# Mutating a minibinder against IS3 element protein InsF

The target is IS3 element protein InsF from Gammaproteobacteria.

Target sequence: MRNSVSQVTDITYIRIHEGWLYLAVVIDLFSRLVVGWPMKSRITTDLVLDALLMALLRRNPKNKVLIHSDQGSQYTSHEWQTFLKHHNLESSMSRRGNCHDNAVAESFFQLLKRERIKKKIYLSRDEAKSDIFEYIEMFYNSKRRHGSIGQCSPLEYEMTHQQMAKYV

Starting binder sequence: EPSVPVRQLILKMRAVIEDPNIKESIKNMLREKIRIFENEEEDPIDVLGKIIKRLENEKTPILKILLEYAQRLKRDFEAQ

The two are predicted to dock like this:
Amino acid sequence: MRNSVSQVTDITYIRIHEGWLYLAVVIDLFSRLVVGWPMKSRITTDLVLDALLMALLRRNPKNKVLIHSDQGSQYTSHEWQTFLKHHNLESSMSRRGNCHDNAVAESFFQLLKRERIKKKIYLSRDEAKSDIFEYIEMFYNSKRRHGSIGQCSPLEYEMTHQQMAKYV
Amino acid sequence: EPSVPVRQLILKMRAVIEDPNIKESIKNMLREKIRIFENEEEDPIDVLGKIIKRLENEKTPILKILLEYAQRLKRDFEAQ
């Protein structure tokens, strides 16, 4: 049965003049759409929970959602597990090695860094957040074509397949 | 232009507006608050407070999730 939605979540950091900015993402493994992407100054449980809330709000899932993560402490915490249970989410924690799921998040981070951040050291946290928002929402999700999904952007792929799926 | 956390909230509010099971009165409130955010007409903390108050007794699952998200964002702004 293909009614389950699989997503991957991971964290990266971005250099800013004030120090570091941390980006958590939740990415849909079917469409490659980035559905959650909060940014904060610290790696905390709050950062990863906000990513899941964003994903839930964007997807409004009707079916079970499987969340893939690494074994980081933020993903093994009691608070994380309680949150997943409360929101009917299931975890799948990579034992060093669900390379395919981890590779999706890693590939996105490489694209972000190579295509937008490059060699920048942002002057402020707000400048970085604005630049990354524009990349994710205005370019990556809506316009950036991907060979793995038939030369569609993630949003185009979602709309095409969402329309077909909801009339069965 | 509003801050990124507010712009992210706007995207989530628009997704909720598209849910056919949500009362139109709530959708209209969300549309109005989006306009206020976009035009920066009020302090985001105050706008968030009004959203939270309007949603605090709603039982629809997606609205409870939006409430939780709004509460967390308001706390983030208040901590700065």

All structures here are modeled, and every effect on binding is a prediction drawn from them.

## Round 1: Ala15Trp

Q: Binder Ala15, in helix 1, only grazes target Leu57. What happens with tryptophan there?

A: Predicted affinity is much lower, and no reliable complex emerges. The large ring probably cannot fit where a methyl group sits. The starting design remains the current lead.

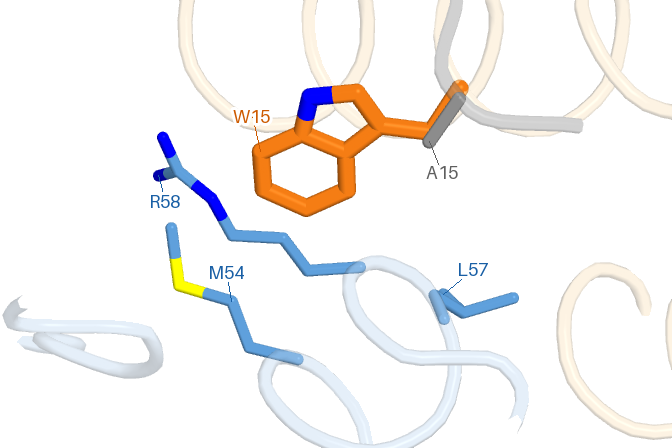
Ala15Trp is shown with the old side chain in gray, the new one in orange, and target Met54, Leu57 and Arg58 in blue. In every panel, a dashed line is a polar contact in that particular model; some don't hold up in repeat predictions, and the text doesn't count them.

## Round 2: Asp19Ala

Q: Binder Asp19, in a loop, hydrogen-bonds to target Asn60. How does alanine compare?

A: The mutation gives much lower predicted affinity and is dropped. The binding arrangement becomes uncertain. Alanine's side chain cannot hydrogen-bond, so a polar anchor may have been lost.

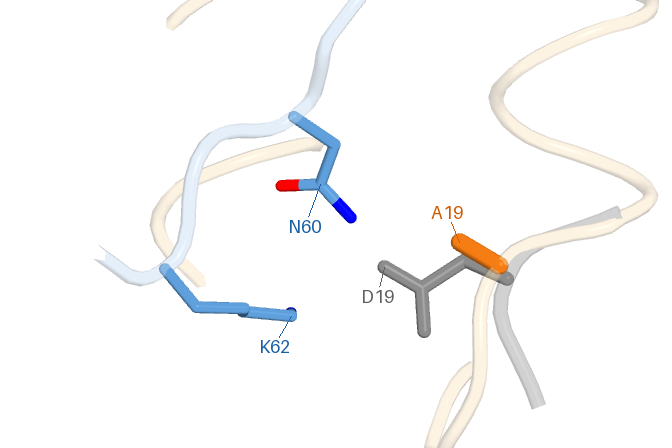
Asp19Ala, overlaid on the earlier design's pose, appears near target Asn60 and Lys62.

## Round 3: Ile65Thr

Q: In helix 4, binder Ile65 rests against target Leu56 and Leu57. What does the smaller, more polar threonine do?

A: Predicted affinity is about the same, so the current lead stays. Thr65 keeps only the contact with target Leu57, while binder Ile62 loses its own contact with that residue. Isoleucine's full bulk seems unnecessary at position 65.

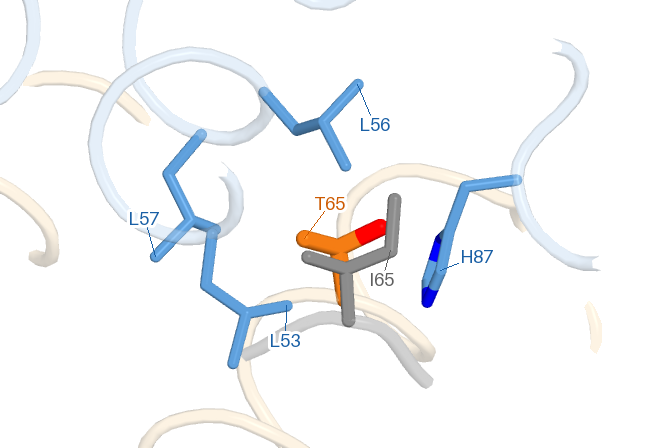
Ile65Thr is drawn with target Leu53, Leu56, Leu57 and His87.

## Round 4: Val16Gly

Q: Binder Val16, in helix 1, makes marginal contact with target Leu57. What follows from changing it to glycine?

A: Predicted affinity is far lower, and valine stays. The variant cannot be placed reliably on the target. So faint a contact hardly explains this; glycine may instead destabilize the helix or leave a gap in the binder's own packing.

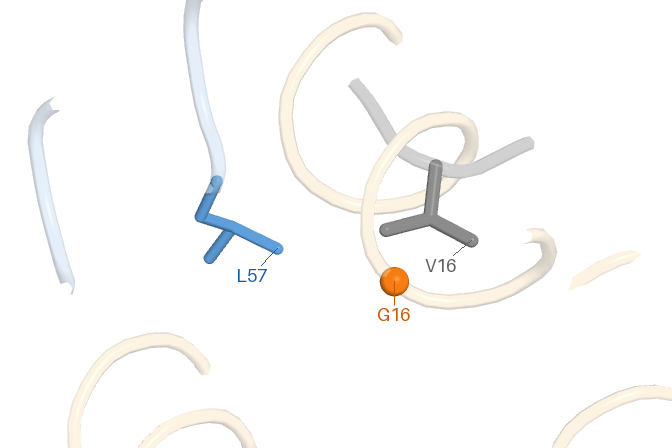
Val16Gly is shown beside target Leu57.

## Round 5: Ile62Leu and Ile65Thr

Q: In helix 4, binder Ile62 touches target Leu57 and Asn60, and binder Ile65 touches target Leu56 and Leu57. How do leucine at 62 and threonine at 65 fare together?

A: The pair has higher predicted affinity and becomes the current lead. Both residues keep their predecessors' partners, so the contacts do not explain the gain. Since Ile65Thr alone changes little, leucine's different shape may help, either by itself or together with the threonine.

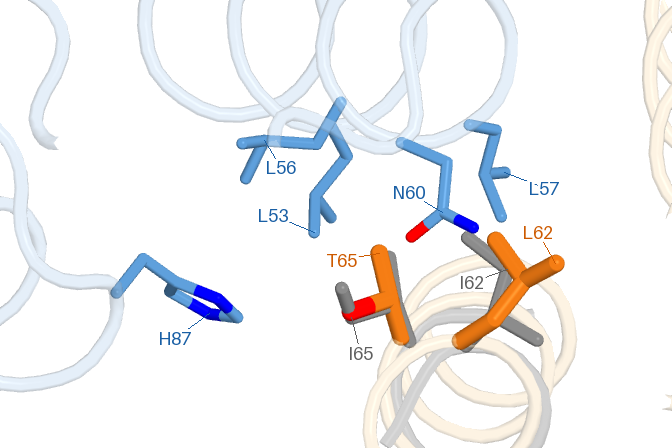
Ile62Leu and Ile65Thr appear with target Leu53, Leu56, Leu57, Asn60 and His87.

## Round 6: Glu68Asp

Q: Binder Glu68, in helix 4, lies against target Leu53 and hydrogen-bonds to target His87. What is the effect of shortening it to aspartate?

A: Predicted affinity is lower, and the mutation is set aside. Asp68 still touches target Leu53 but no longer bonds to His87. Binder Arg72 also loses its hydrogen bond to the backbone of target Asp46 and its salt bridge to Asp50. The shorter side chain probably lacks reach and unsettles its neighbor.

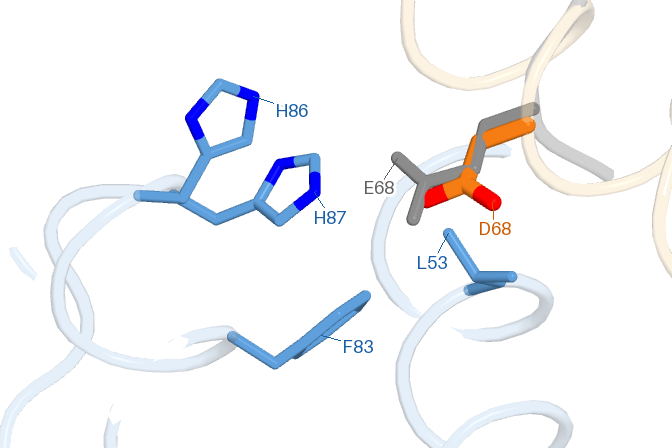
Glu68Asp is drawn with target Leu53, Phe83, His86 and His87.

## Round 7: Val4Ala and Val16Asp

Q: In helix 1, binder Val4 meets target Lys129, Ser130 and Phe133, while binder Val16 brushes target Leu57. What if they become alanine and aspartate, respectively?

A: Much lower predicted affinity rules out the pair, and no dependable complex is modeled. Alanine offers less nonpolar surface, and aspartate, like glycine, may disturb helix 1. Neither mutation is tested alone, so their shares are unknown.

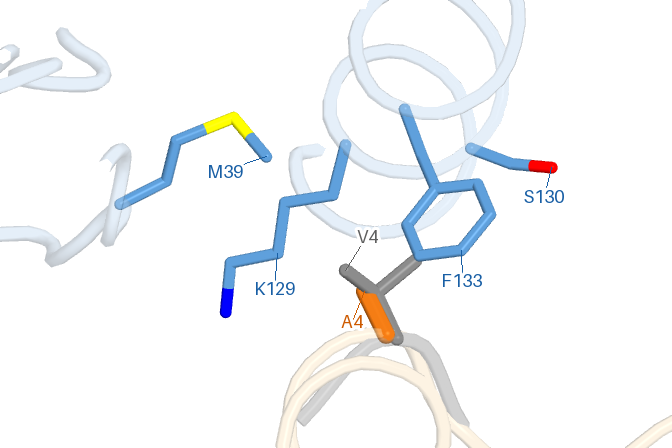
Val4Ala, overlaid on the earlier design's pose, is shown with target Met39, Lys129, Ser130 and Phe133.

## Round 8: Glu1Pro

Q: Binder Glu1, in the N-terminal loop, has no lasting contact with the target. How does proline fare?

A: Predicted affinity is essentially unchanged, and the current lead stands. Pro1 also makes no steady contact, so this end probably contributes little.

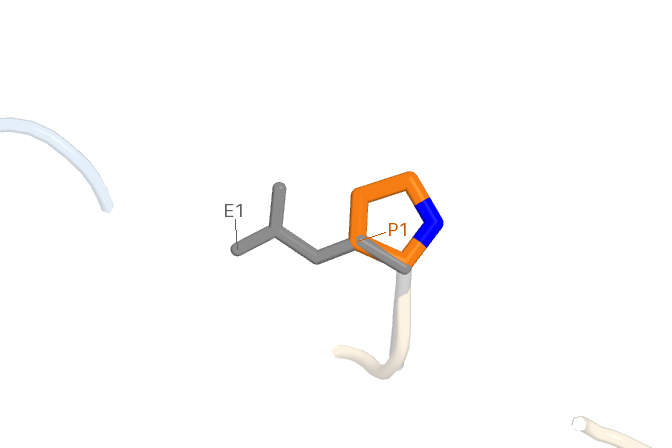
Glu1Pro is shown with no target residue near enough to draw.

## Round 9: Tyr69Leu

Q: Binder Tyr69, in helix 4, covers target Leu53, Met54 and Leu57. How does leucine compare on this nonpolar patch?

A: With leucine, predicted affinity is lower, so tyrosine stays. Leu69 touches the same residues, and binder Lys12 even gains a hydrogen bond to the backbone of target Val35. The contacts leave the loss unexplained, though a broad aromatic ring may cover the patch better.

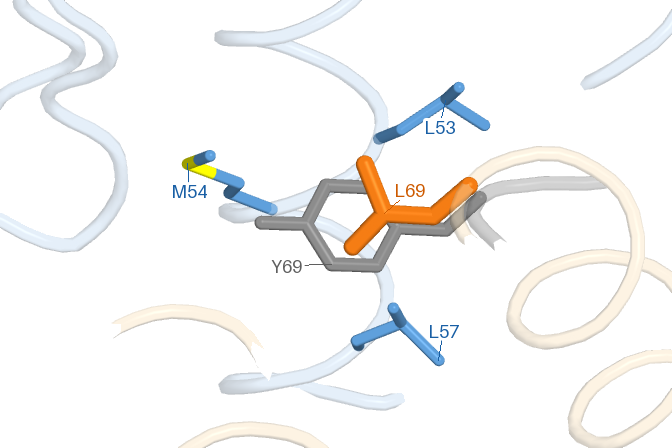
Tyr69Leu appears against target Leu53, Met54 and Leu57.

## Round 10: Pro5Glu

Q: Binder Pro5, early in helix 1, has no consistent target partner. What does glutamate do there?

A: Predicted affinity is much higher, and this variant becomes the current lead. Glu5 lies against target Lys129 and forms a salt bridge with it, although binder Arg7 loses a hydrogen bond to target Ser130. The new charge pair likely outweighs that loss, and glutamate also suits the start of a helix.

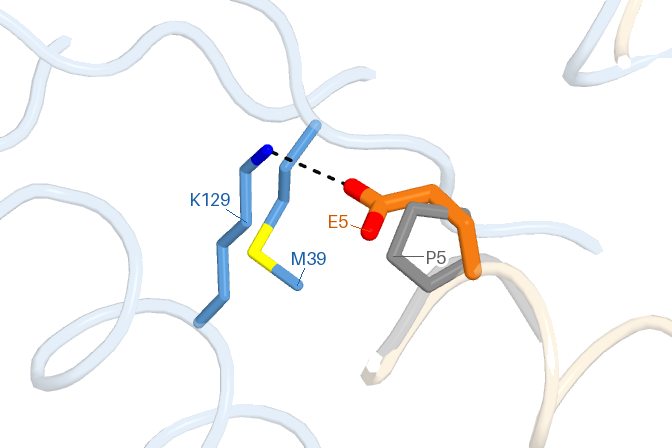
Pro5Glu is drawn with target Met39 and Lys129.

## Round 11: Lys12Val

Q: Binder Lys12, in helix 1, touches target Met54 and Leu57, with its positive charge near target Arg58. What happens with valine?

A: Valine gives higher predicted affinity and joins the current lead. Val12 keeps both contacts and also nestles against target Arg58, while binder Leu11 gains contact with target Trp37. Removing the repulsion while keeping a nonpolar surface is the likely reason.

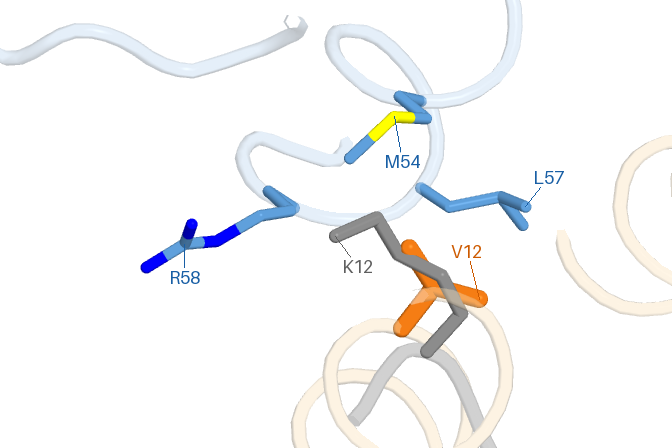
Lys12Val is shown with target Met54, Leu57 and Arg58.

## Round 12: Tyr69Glu

Q: Binder Tyr69 sits on target Leu53, Met54 and Leu57. What is the result of putting glutamate there?

A: Predicted affinity is far lower, leaving the current lead in place. The model finds no trustworthy binding arrangement. Glutamate removes the ring and probably forces a charge against nonpolar side chains, near the like charge of target Asp50.

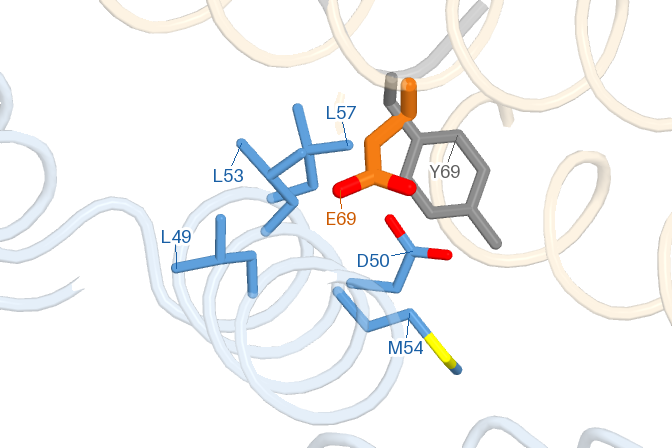
Tyr69Glu, overlaid on the earlier design's pose, appears with target Leu49, Asp50, Leu53, Met54 and Leu57.

## Round 13: Leu62Tyr

Q: Binder Leu62 contacts target Leu57 and Asn60. How does the larger tyrosine compare?

A: Predicted affinity holds about level, and leucine stays. Tyr62 keeps both contacts and adds a hydrogen bond to the backbone of target Leu57, but binder Leu11 loses contact with target Trp37. These changes may offset each other.

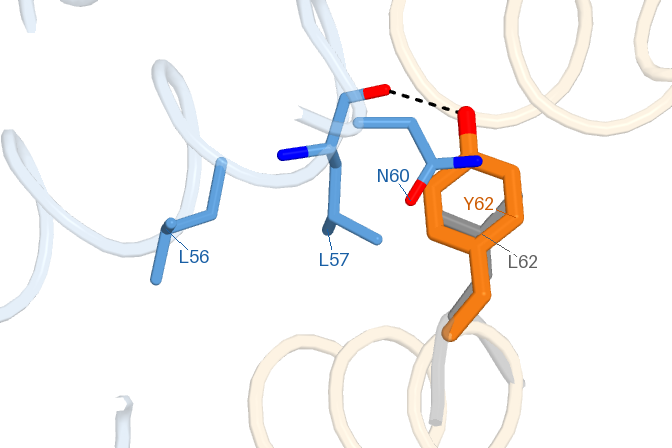
Leu62Tyr is drawn with target Leu56, Leu57 and Asn60.

## Round 14: Thr65His and Glu68Met

Q: Binder Thr65 now touches target Leu57 and His87; binder Glu68 touches target Leu53 and hydrogen-bonds to His87. What do histidine at 65 and methionine at 68 do?

A: Predicted affinity is similar, and neither mutation is kept. His65 meets target Leu53, Leu56 and Leu57, while Met68 rests on target Leu53 and His87. Binder Arg75 gains a salt bridge to target Asp46 but approaches the positive target Lys40. The new contacts may compensate for the missing hydrogen bond.

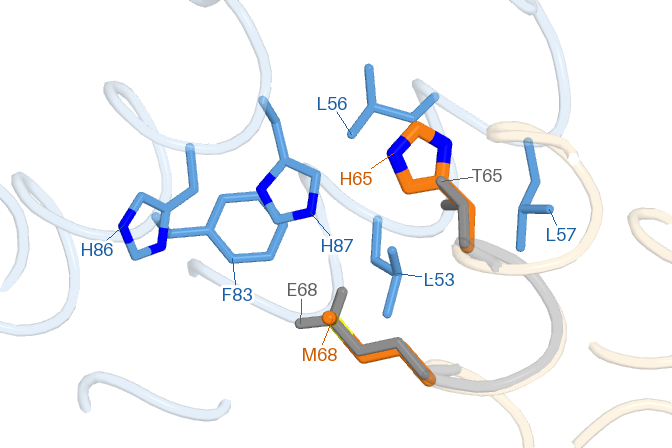
Thr65His and Glu68Met are shown with target Leu53, Leu56, Leu57, Phe83, His86 and His87.

## Round 15: Leu62Ser and Glu68Tyr

Q: Binder Leu62 lies against target Leu57 and Asn60, and binder Glu68 engages target Leu53 and His87. How do serine at 62 and tyrosine at 68 fare?

A: There is little change in predicted affinity, so the current lead stays. Ser62 only skims target Leu57 and Asn60, while Tyr68 contacts target Leu53 and Phe83. Binder Arg75 again pairs with target Asp46 and nears Lys40. A gain at one position could mask a loss at the other.

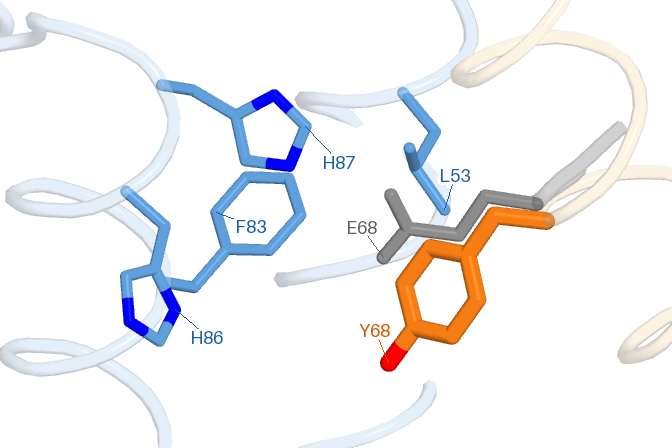
Glu68Tyr appears with target Leu53, Phe83, His86 and His87.

## Round 16: Gln8Arg

Q: Binder Gln8, in helix 1, hydrogen-bonds to the backbone of target Trp37 and touches target Trp37, Met54 and Phe133. What changes with arginine?

A: Predicted affinity barely moves, and glutamine is retained. Arg8 touches target Trp37, Pro38 and Met54 without the hydrogen bond. Binder Val4 gains contact with target Trp37, while binder Leu11 loses target Trp37 and Phe133. The packing seems to rearrange without net benefit.

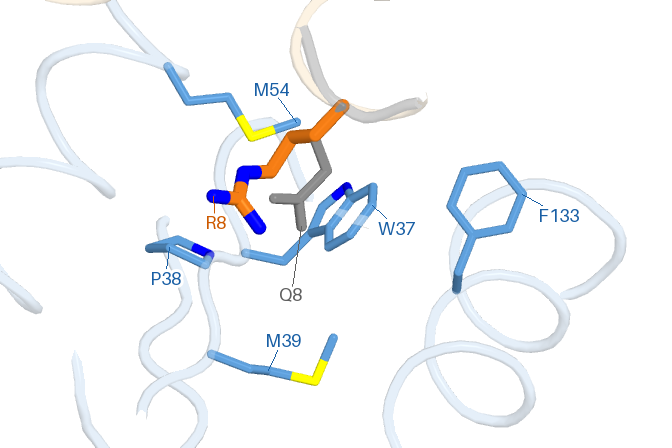
Gln8Arg is drawn with target Trp37, Pro38, Met39, Met54 and Phe133.

## Round 17: Asp19Asn and Leu62Lys

Q: Binder Asp19 hydrogen-bonds to target Asn60, and binder Leu62 touches target Leu57 and Asn60. What follows from asparagine at 19 and lysine at 62?

A: The pair matches the current lead fairly closely in predicted affinity and is not adopted. Asn19 preserves the hydrogen bond, suggesting that it matters more than the charge. Binder Lys62 touches target Leu57 and hydrogen-bonds to target Asn60 and the backbones of Leu56 and Arg59. Binder Leu11 loses contact with target Trp37, perhaps offsetting those additions.

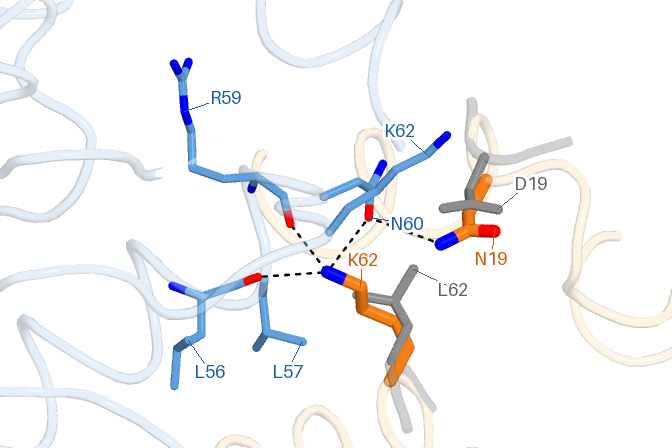
Asp19Asn and Leu62Lys are shown with target Leu56, Leu57, Arg59, Asn60 and Lys62.

## Round 18: Leu62Tyr and Tyr69Phe

Q: Binder Leu62 meets target Leu57 and Asn60, while binder Tyr69 covers target Leu53, Met54 and Leu57. What happens with tyrosine at 62 and phenylalanine at 69?

A: Predicted affinity is about the same, and the current lead stands. Both residues keep their partners, and Tyr62 again bonds to the backbone of target Leu57. Binder Val12 loses contact with target Met54 and Arg58. Since Leu62Tyr alone changes little, position 69 appears to need its ring but not its hydroxyl.

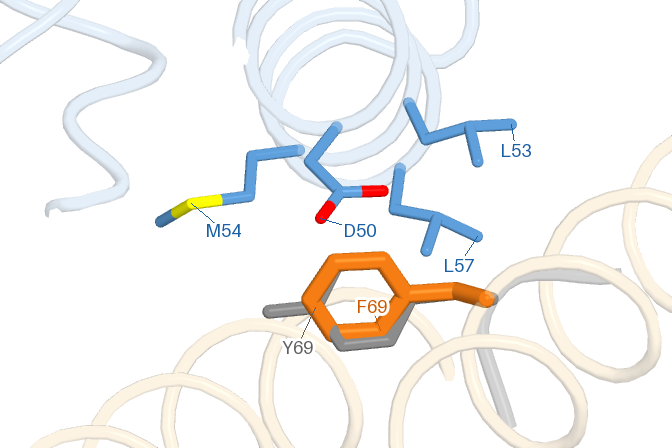
Tyr69Phe appears with target Asp50, Leu53, Met54 and Leu57.

## The final design

The best design comes from round 11 and carries Pro5Glu, Lys12Val, Ile62Leu and Ile65Thr. Its interface is modeled with confidence, and its predicted affinity is much higher than that of the starting design.

Final binder sequence: EPSVEVRQLILVMRAVIEDPNIKESIKNMLREKIRIFENEEEDPIDVLGKIIKRLENEKTPLLKTLLEYAQRLKRDFEAQ

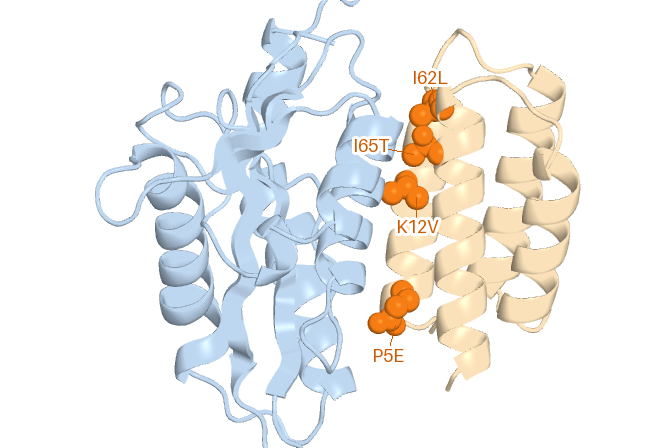
The whole final complex shows the target in pale blue and the binder in pale orange, with side chains that differ from the start as orange spheres.

## What this target wants from a binder

The predictions favor nonpolar cover for target Leu53, Met54 and Leu57: an aromatic ring at binder position 69 and an uncharged residue such as valine at 12, supported by Leu62 and Leu66. Binder Val4, Arg7, Gln8 and Leu11 cover a second patch around target Trp37 and Phe133.

Around these patches, they favor glutamate at binder position 5 for target Lys129, a hydrogen-bonding residue at 19 for target Asn60, and a side chain longer than aspartate at 68. Binder Arg72 and Asp76 form salt bridges with target Asp46 and Asp50, and with target Lys40, respectively, though neither is mutated here. Binder positions 1, 62 and 65 appear tolerant of substitution.

The predictions argue against a bulky residue at binder position 15, glycine and possibly aspartate at 16, alanine at 19, leucine or especially glutamate at 69, and a positive charge at 12 beside target Arg58.